A tryptophan, its broad indole ring set in a beta strand, is the most distinctive residue of this site. The target is an inner membrane component of T3SS domain-containing protein from Alkalispirochaeta, possibly just one domain of it, and the binder is a nanobody. Every structure and outcome here is computed, and nothing said about binding has been measured.

Target sequence: MDPSWKVCPVCIAPVVGWLVWQKNGIPRQVFTLHEGRSVIGCGADCEVRLRGEGVARQHAQIVFSGSTARITKLSESAALTVNFEETASAPLIDGDLLKIGEEDFKFKCL

Starting nanobody: QVQLQESGGGLVQAGGSLRLSCAASGSTSSIYFMGWYRQAPGKEREFVAGIYMGLLLLYADSVKGRFTISRDNAKNTVYLQMNSLKPEDTAVYYCAVLDPSNNSGDLFEEFAGAYWGQGTQVTVSS

Predicted complex (target, then binder):
Amino acid sequence: MDPSWKVCPVCIAPVVGWLVWQKNGIPRQVFTLHEGRSVIGCGADCEVRLRGEGVARQHAQIVFSGSTARITKLSESAALTVNFEETASAPLIDGDLLKIGEEDFKFKCL
Amino acid sequence: QVQLQESGGGLVQAGGSLRLSCAASGSTSSIYFMGWYRQAPGKEREFVAGIYMGLLLLYADSVKGRFTISRDNAKNTVYLQMNSLKPEDTAVYYCAVLDPSNNSGDLFEEFAGAYWGQGTQVTVSS
């Protein structure tokens, strides 16, 4: 990959992936994921801050460790679906479909 | 301050292919997204495909598997290879660039703050 365009200049950790928010099969917004832990939720301190229906303050986390990624919910009441299966935790691979609360996402990684 | 030059539209039979080009010039150093949108008569403009931060390729589900977006490594030019065209793909196709200073992050956002090309007509006959 020879990116001539700028990589996110405010990121303090390497970018390793993205959450692509979708509605009706159409990308709406992209959230950047970095090596290590990214917290997803509606709280102001979340790295991925969502405002959708059914999003808990600290809803889930994605942890990148080397070449692997894993999503884990952080609240028992938080709804999380990976590839149409409700789960508390799952490994992630490129292209996986997520429902976080009521919102649909596609996981993409380098 | 960004200028967009689109090319490659035209008339093609269903099942055929077209390749659209969009070259960006001017103040291009802050571009974080380049992509294609389309508008059919009587419909709202909709997202087709784009390249986010020069790395992430994005597609609307309606075109995934049929359309391929790419860029020239040395230029601010993106291409849309459109294969297996259907009459439903008939629309004016617009190139757009988004700038972080002008955008709330929604790729379908109202078009204030985006730079748009003039559009190129794609007509797919049955």
């Amino acid at each position: 990959m020879d990116p001539s365009w700028k990589v996110c200049p405010v990121c303090i950790a390497p970018v390793v992936g993205w959450l692509v928010w979708q509605k009706n099969g159409i990308p709406r917004q992209v959230f950047t994921l970095h090596e290590g832990r990214s917290v997803i939720g509606c709280g102001a301190d979340c790295e991925v801050r969502l405002r959708g229906e059914g999003v808990a303050r600290q809803h889930a986390q994605i942890v990148f460790s080397g070449s692997t990624a894993r999503i884990t919910k952080l609240s028992e009441s938080a709804a999380l679906t990976v590839n149409f299966e409700e789960t508390a935790s799952a490994p992630l691979i490129d292209g996986d479909l997520l429902k976080i609360g009521e919102e649909d996402f596609k996981f993409k990684c380098l | 301050q960004v200028q967009l030059q689109e090319s490659g539209g035209g008339l093609v039979q269903a099942g055929g292919s077209l390749r659209l080009s969009c070259a960006a010039s001017g103040s291009t150093s802050s571009i974080y997204f380049m992509g294609w949108y389309r508008q059919a008569p009587g419909k709202e403009r909709e997202f087709v495909a784009g390249i986010y931060m020069g790395l992430l390729l994005l597609y609307a589900d309606s075109v995934k598997g049929r359309f391929t977006i790419s860029r020239d490594n040395a230029k601010n030019t993106v291409y849309l290879q459109m294969n297996s065209l259907k009459p439903e793909d008939t629309a004016v196709y617009y190139c757009a660039v988004l700038d972080p200073s002008n955008n709330s992050g929604d790729l379908f956002e109202e078009f204030a703050g985006a730079y748009w090309g003039q559009g190129t007509q794609v007509t797919v006959s049955s």

Numbering runs sequentially along each chain, without an antibody scheme. The tryptophan is target W18, and the nanobody meets it with Y52, L55 and L56 of CDR2. Binder L58 covers target V20 and P27, while L107 and F108 of CDR3 lie around target R28. From the framework, F47 rests against target I26 and P27, D61 forms a backbone hydrogen bond with target G25, and K64 sits near the like-charged target K106.

Edits always refer to the binder. Each design is built on, and compared with, the best so far, called the incumbent.

## Design 1: L56I and G105W

L56 in CDR2 lies against target W18, V30 and K108, while G105 in CDR3 only grazes target R28 and Q29. With both edits, the design ranks far worse. No reliable pose emerges. Isoleucine may fit the leucine's space poorly, or tryptophan may crowd the loop, but the two effects cannot be separated.

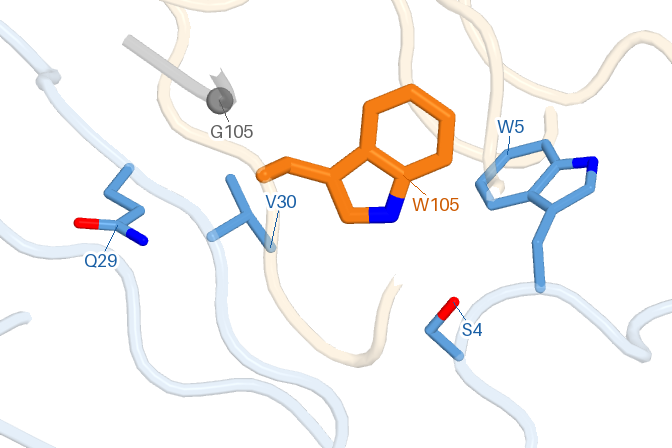
G105W near target S4, W5, Q29 and V30, with the old side chain gray, the new one orange and the target's residues blue. Each close-up shows one of several predicted models, with close polar atoms joined by dashes; the description keeps to bonds found in a majority of the models.

## Design 2: L107N

L107 in CDR3 rests on target P27 and R28, and its backbone hydrogen-bonds to that of R28. The calculation disfavors the edit. Asparagine merely brushes target R28 and Q29, and the backbone bond is gone. Binder I31 now reaches target W5, and binder F108 reaches target V30, but these gains apparently do not replace a nonpolar side chain over the proline.

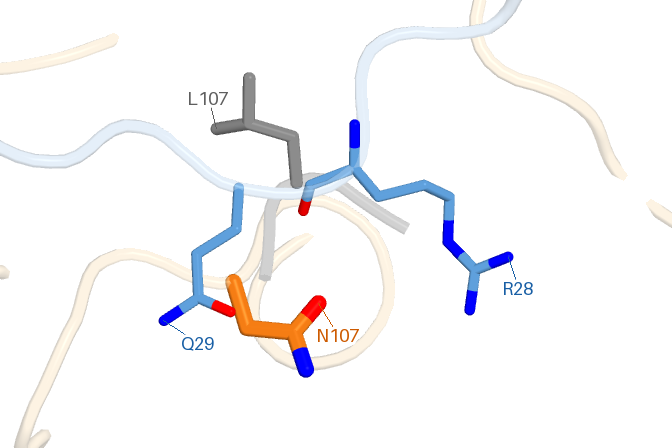
L107N beside target R28 and Q29, with the old binder laid onto the new pose.

## Design 3: Y52W

The ring of Y52 in CDR2 contacts target W18 and V30. Tryptophan here is predicted to bind worse, and the complex has no dependable pose. The larger, two-ring side chain may not fit where the tyrosine does.

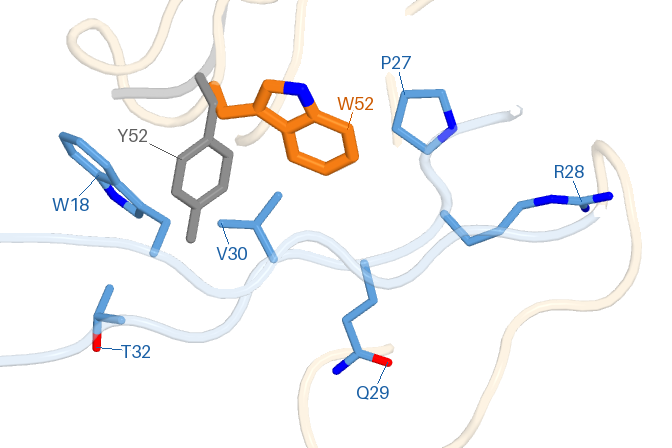
Y52W with target W18, P27, R28, Q29, V30 and T32.

## Design 4: L58I

L58 in CDR2 covers target V20 and P27. The edit ranks far worse, leaving the binder's placement uncertain. Isoleucine is just as large and nonpolar as leucine but branches closer to the backbone, so shape probably matters at this position.

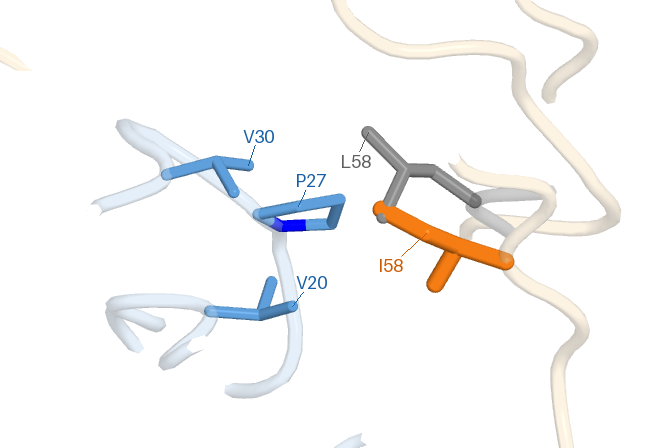
L58I next to target V20, P27 and V30.

## Design 5: G54S

G54 in CDR2 makes no lasting contact with the target. Serine is disfavored. It too stays clear of the target, although binder E109 gains a salt bridge to target R28. The contacts do not explain the loss; the loop may need a backbone conformation that glycine adopts more easily.

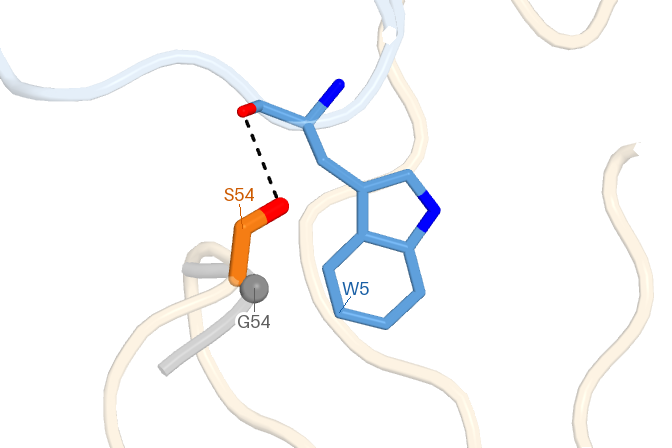
G54S with target W5.

## Design 6: I31T

I31 sits in CDR1, without consistent target contact. This design ranks worse. Threonine is also out of contact, yet the pose shifts. Binder L55 gains target L110 and binder L107 gains target W21 and F31, while binder D61 loses its hold on target G25 and binder F108 leaves target R28. The isoleucine may support the binding loops indirectly.

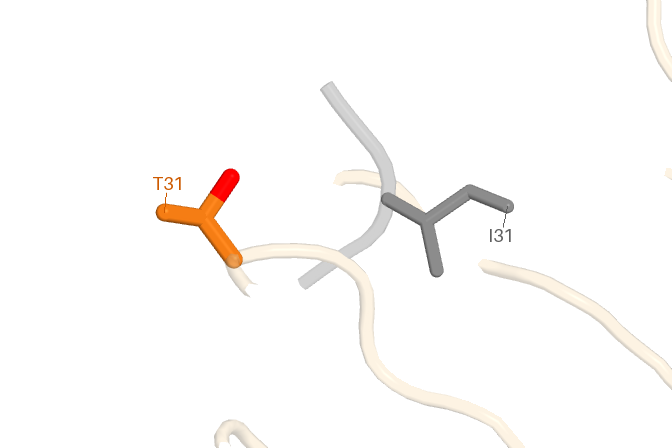
I31T, with the old binder laid onto the new pose and no target residue close enough to draw.

## Design 7: L56R

This edit places a long, positive side chain where L56 meets target W18, V30 and K108. Predicted binding is far worse, and no trustworthy pose is found. Arginine would bring its charge onto a largely nonpolar patch and close to the target's lysine, either of which could be costly.

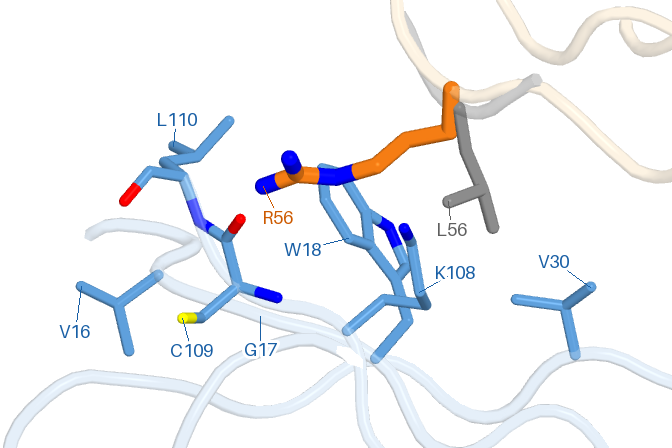
L56R among target V16, G17, W18, V30, K108, C109 and L110, with the variant laid onto the earlier design's pose.

## Design 8: F108L

F108 in CDR3 leans on target I26 and R28. With leucine the ranking is about the same, and the incumbent stays. The new side chain touches the same target residues, which suggests that this contact does not need an aromatic ring.

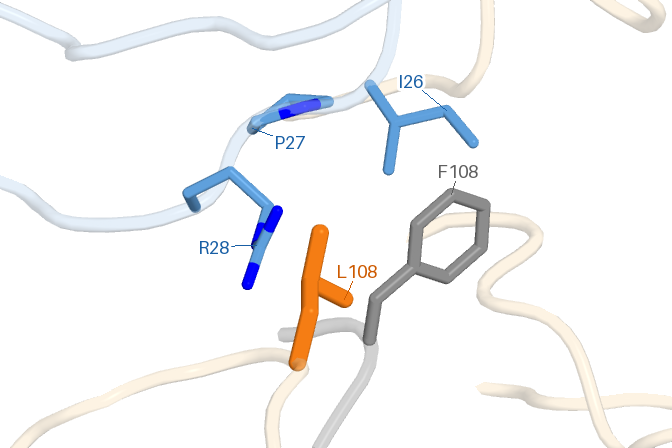
F108L against target I26, P27 and R28.

## Design 9: M53Y

M53 in CDR2 has no regular contact with the target at this stage. The calculation strongly disfavors tyrosine and cannot place the binder with confidence. No lost contact at this position accounts for that, though a rigid ring may clash where flexible methionine can bend away.

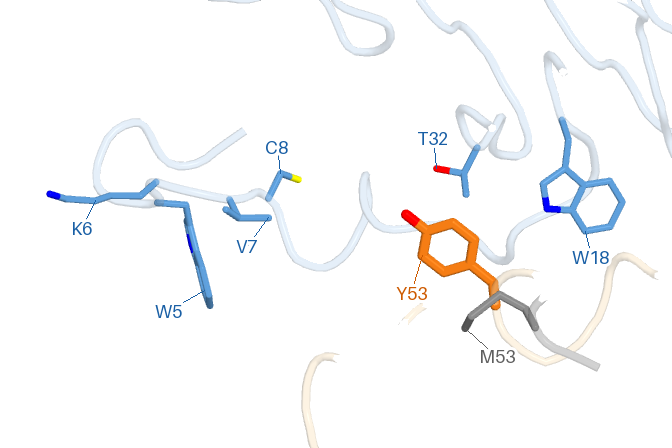
M53Y near target W5, K6, V7, C8, W18 and T32.

## Design 10: D106S

D106 in CDR3 only skims target R28. Serine ranks better, and D106S is carried forward in a new incumbent. The serine lightly touches target R28 and Q29, too little to explain the gain. Despite the nearby arginine, the aspartate has no salt bridge to lose, and a small neutral residue may let the loop settle closer to the target strand.

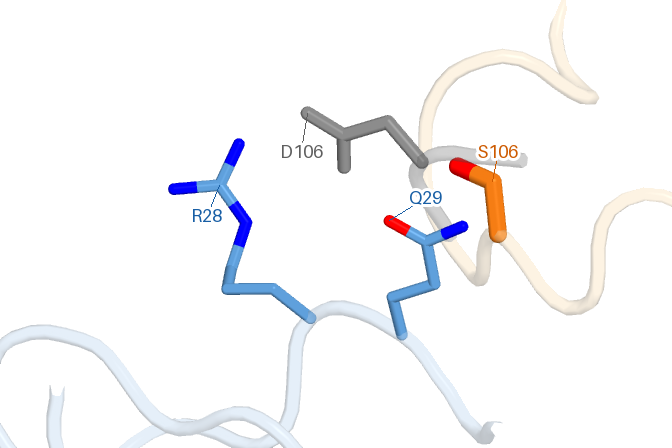
D106S beside target R28 and Q29.

## Design 11: L55R

L55 in CDR2 lies against target W18. The arginine variant is predicted to bind worse. It keeps the W18 contact and adds target L110, so lost contacts are not the explanation. A charged group may be a poorer neighbor for these nonpolar residues in this pose.

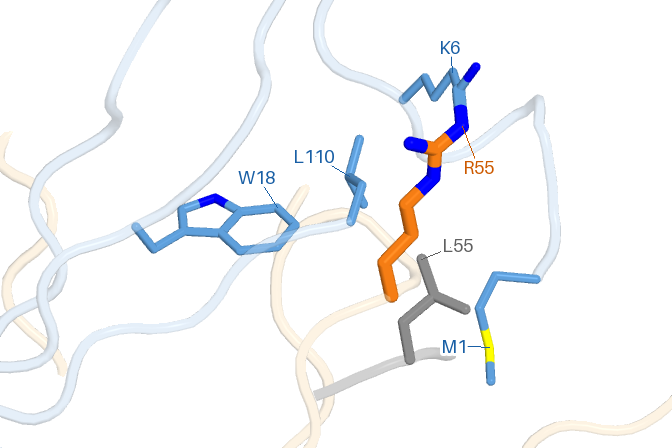
L55R with target M1, K6, W18 and L110.

## Design 12: G105L

In the incumbent, G105 forms a backbone-to-backbone hydrogen bond with target V30. The calculation favors leucine, so this design becomes the incumbent, carrying D106S and G105L.

The V30 bond persists, and binder N103 adds a backbone pairing with target T32. Binder S104 trades a hydrogen bond to target Q29 that involves backbone for one between side chains, and binder M53 reaches target W18. Since the leucine adds no contact of its own, it may work by steadying CDR3 along the target strand.

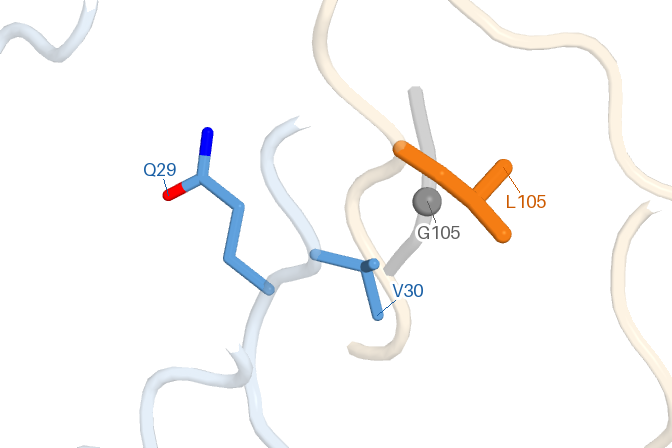
G105L alongside target Q29 and V30.

## Design 13: L55R and S101A

L55 now touches both target W18 and L110, whereas S101 in CDR3 has no persistent target contact. Together the edits rank better, and both join the incumbent.

R55 contacts only target L110, A101 stays off the target, and binder M53 gains target T32. L55R alone is disfavored in design 11, but that design lacks G105L. The gain could therefore come from the alanine, from arginine in its changed surroundings, or from the combination.

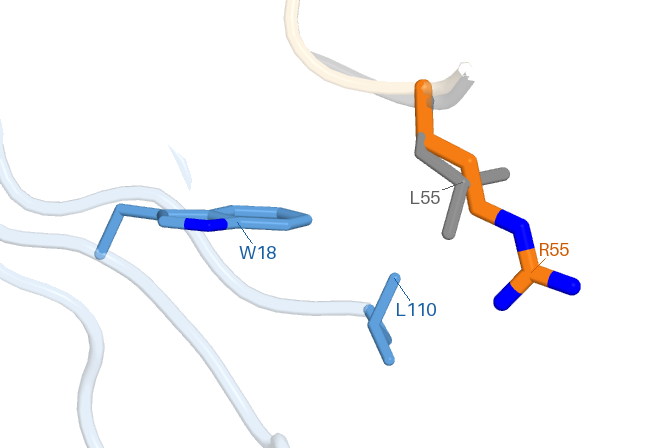
L55R next to target W18 and L110.

## Design 14: L107N

In the current incumbent, L107 still covers target P27 and R28 and pairs with the R28 backbone. Asparagine ranks far worse. It loses all steady contact with the target, and the damage spreads: binder M53 and N103 both let go of target T32, and binder L58 leaves target V30. Together with design 2, this suggests that the leucine anchors CDR3.

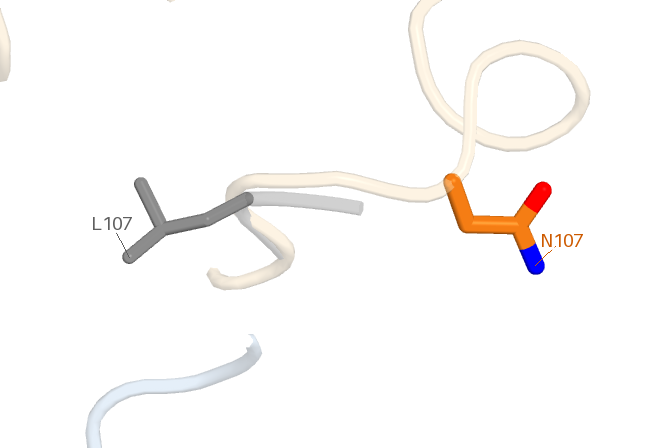
L107N, with the old binder laid onto the new pose and no target residue near enough to show.

## Design 15: Y52I

Here isoleucine replaces the tyrosine that contacts target W18 and V30. The edit is disfavored. I52 reaches both residues, and binder N103 gains hydrogen bonds to target T32. However, binder L56 and L58 lose target V30, and binder M53 loses T32. With the larger tryptophan also disfavored, tyrosine's size and flat shape seem to suit the surrounding CDR2 cluster.

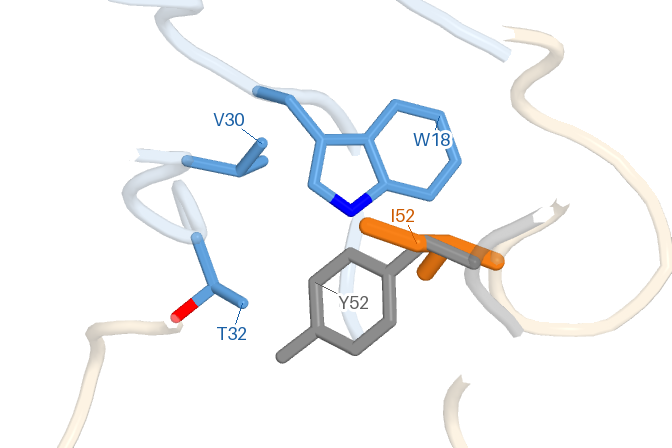
Y52I against target W18, V30 and T32.

## Design 16: F108L

F108 now rests only on target R28. Predicted binding is essentially unchanged with leucine, and the edit is not carried forward. L108 keeps the R28 contact, presumably because either nonpolar side chain can lie along the arginine's hydrocarbon stem.

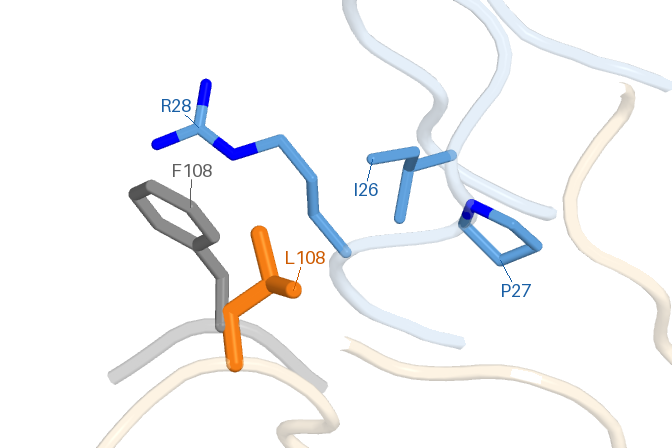
F108L near target I26, P27 and R28.

## Design 17: L56D and E109W

L56 remains against target W18, V30 and K108, while E109 in CDR3 has no stable target contact. The pair ranks far worse and yields no credible pose. Aspartate could in principle pair with the target's lysine, but it would strip nonpolar cover from W18 and V30. That is a plausible cause, though E109W may also contribute.

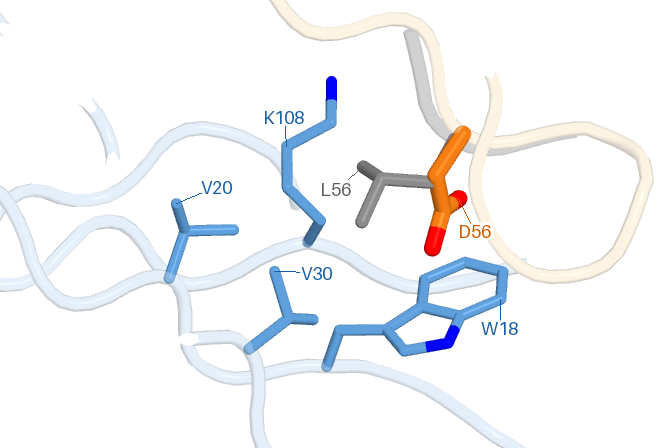
L56D with target W18, V20, V30 and K108, the variant laid onto the earlier design's pose.

## Design 18: L107F

Phenylalanine offers a larger nonpolar side chain where L107 meets target P27 and R28. It is predicted to bind far worse. F107 still touches R28 but loses P27 and the backbone hydrogen bond, and binder M53 slips off target T32. Being nonpolar is apparently not enough: the side chain must also fit while the backbones stay close.

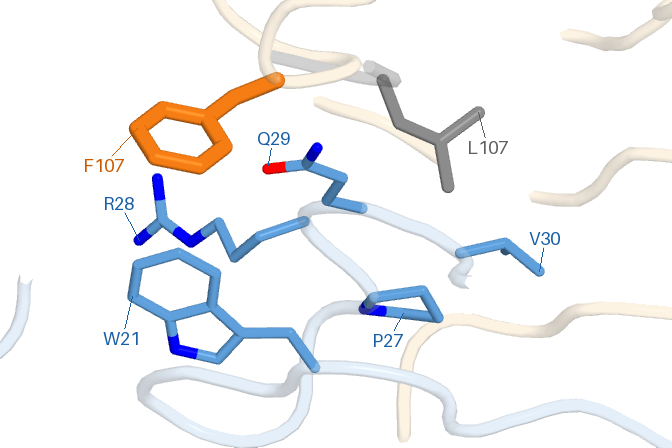
L107F among target W21, P27, R28, Q29 and V30.

## Design 19: S104T and L105T

In CDR3, S104 hydrogen-bonds to target Q29 and lies against target F31, while L105 pairs with the backbone of target V30. The double edit is strongly disfavored.

T104 keeps F31 but loses the Q29 bond, and T105 retains its backbone pairing. Binder M53 loses target W18 and T32, and binder L58 loses target V30. Adjacent beta-branched residues may reshape the loop enough to disturb CDR2, but neither edit can be singled out.

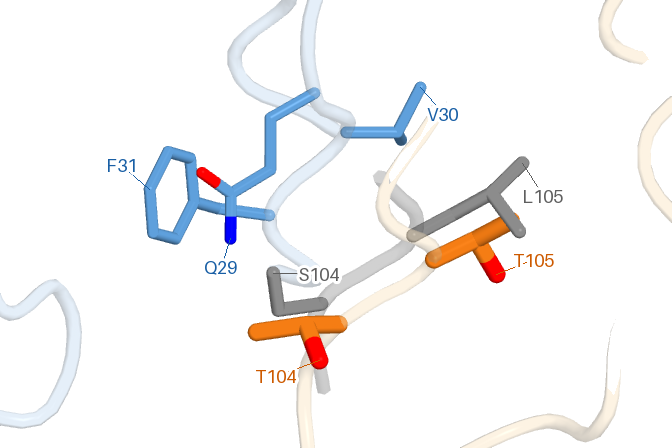
S104T and L105T along target Q29, V30 and F31.

## The final incumbent

Design 13 is the best overall, carrying L55R, S101A, G105L and D106S. It ranks far better than the starting nanobody, and its interface is predicted with confidence.

Final sequence: QVQLQESGGGLVQAGGSLRLSCAASGSTSSIYFMGWYRQAPGKEREFVAGIYMGRLLLYADSVKGRFTISRDNAKNTVYLQMNSLKPEDTAVYYCAVLDPANNSLSLFEEFAGAYWGQGTQVTVSS

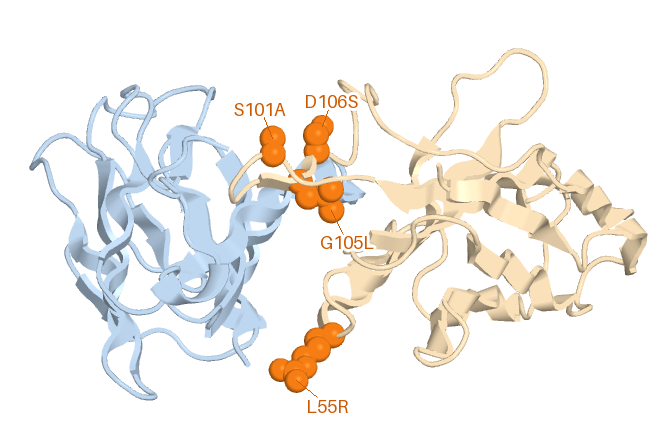
The whole final complex, with the target pale blue, the binder pale orange and the side chains that differ from the start as orange spheres.

## What this target wants

The predictions favor a closely fitted nonpolar cover over target W18, V20 and V30. CDR2 supplies it with tyrosine at 52, leucines at 56 and 58, and a flexible methionine at 53 that reaches target V15, W18 and T32. Larger rings at 52 or 53, isoleucine at 52 or 58, and arginine at 56 are all disfavored. Away from direct contact, binder G54 and I31 are preferred to the small polar replacements tried.

The calculation also favors a CDR3 that follows the target strand, with binder N103, L105 and L107 hydrogen-bonding through their backbones to target T32, V30 and R28. Leucine at 107 is preferred to both polar asparagine and bulkier phenylalanine. Leucine ranks above glycine at 105 and serine above aspartate at 106, probably through their effect on the loop. Binder S104 adds a hydrogen bond to target Q29, and threonines at 104 and 105 together are best avoided.

Binder position 108 accepts either phenylalanine or leucine, while R55 is favored only in a design that also has A101 and L105. The framework contacts with target G25, I26 and P27 persist but are untested. Overall, the predictions favor keeping the exact shapes of the central nonpolar side chains and seeking gains in the loop residues around them.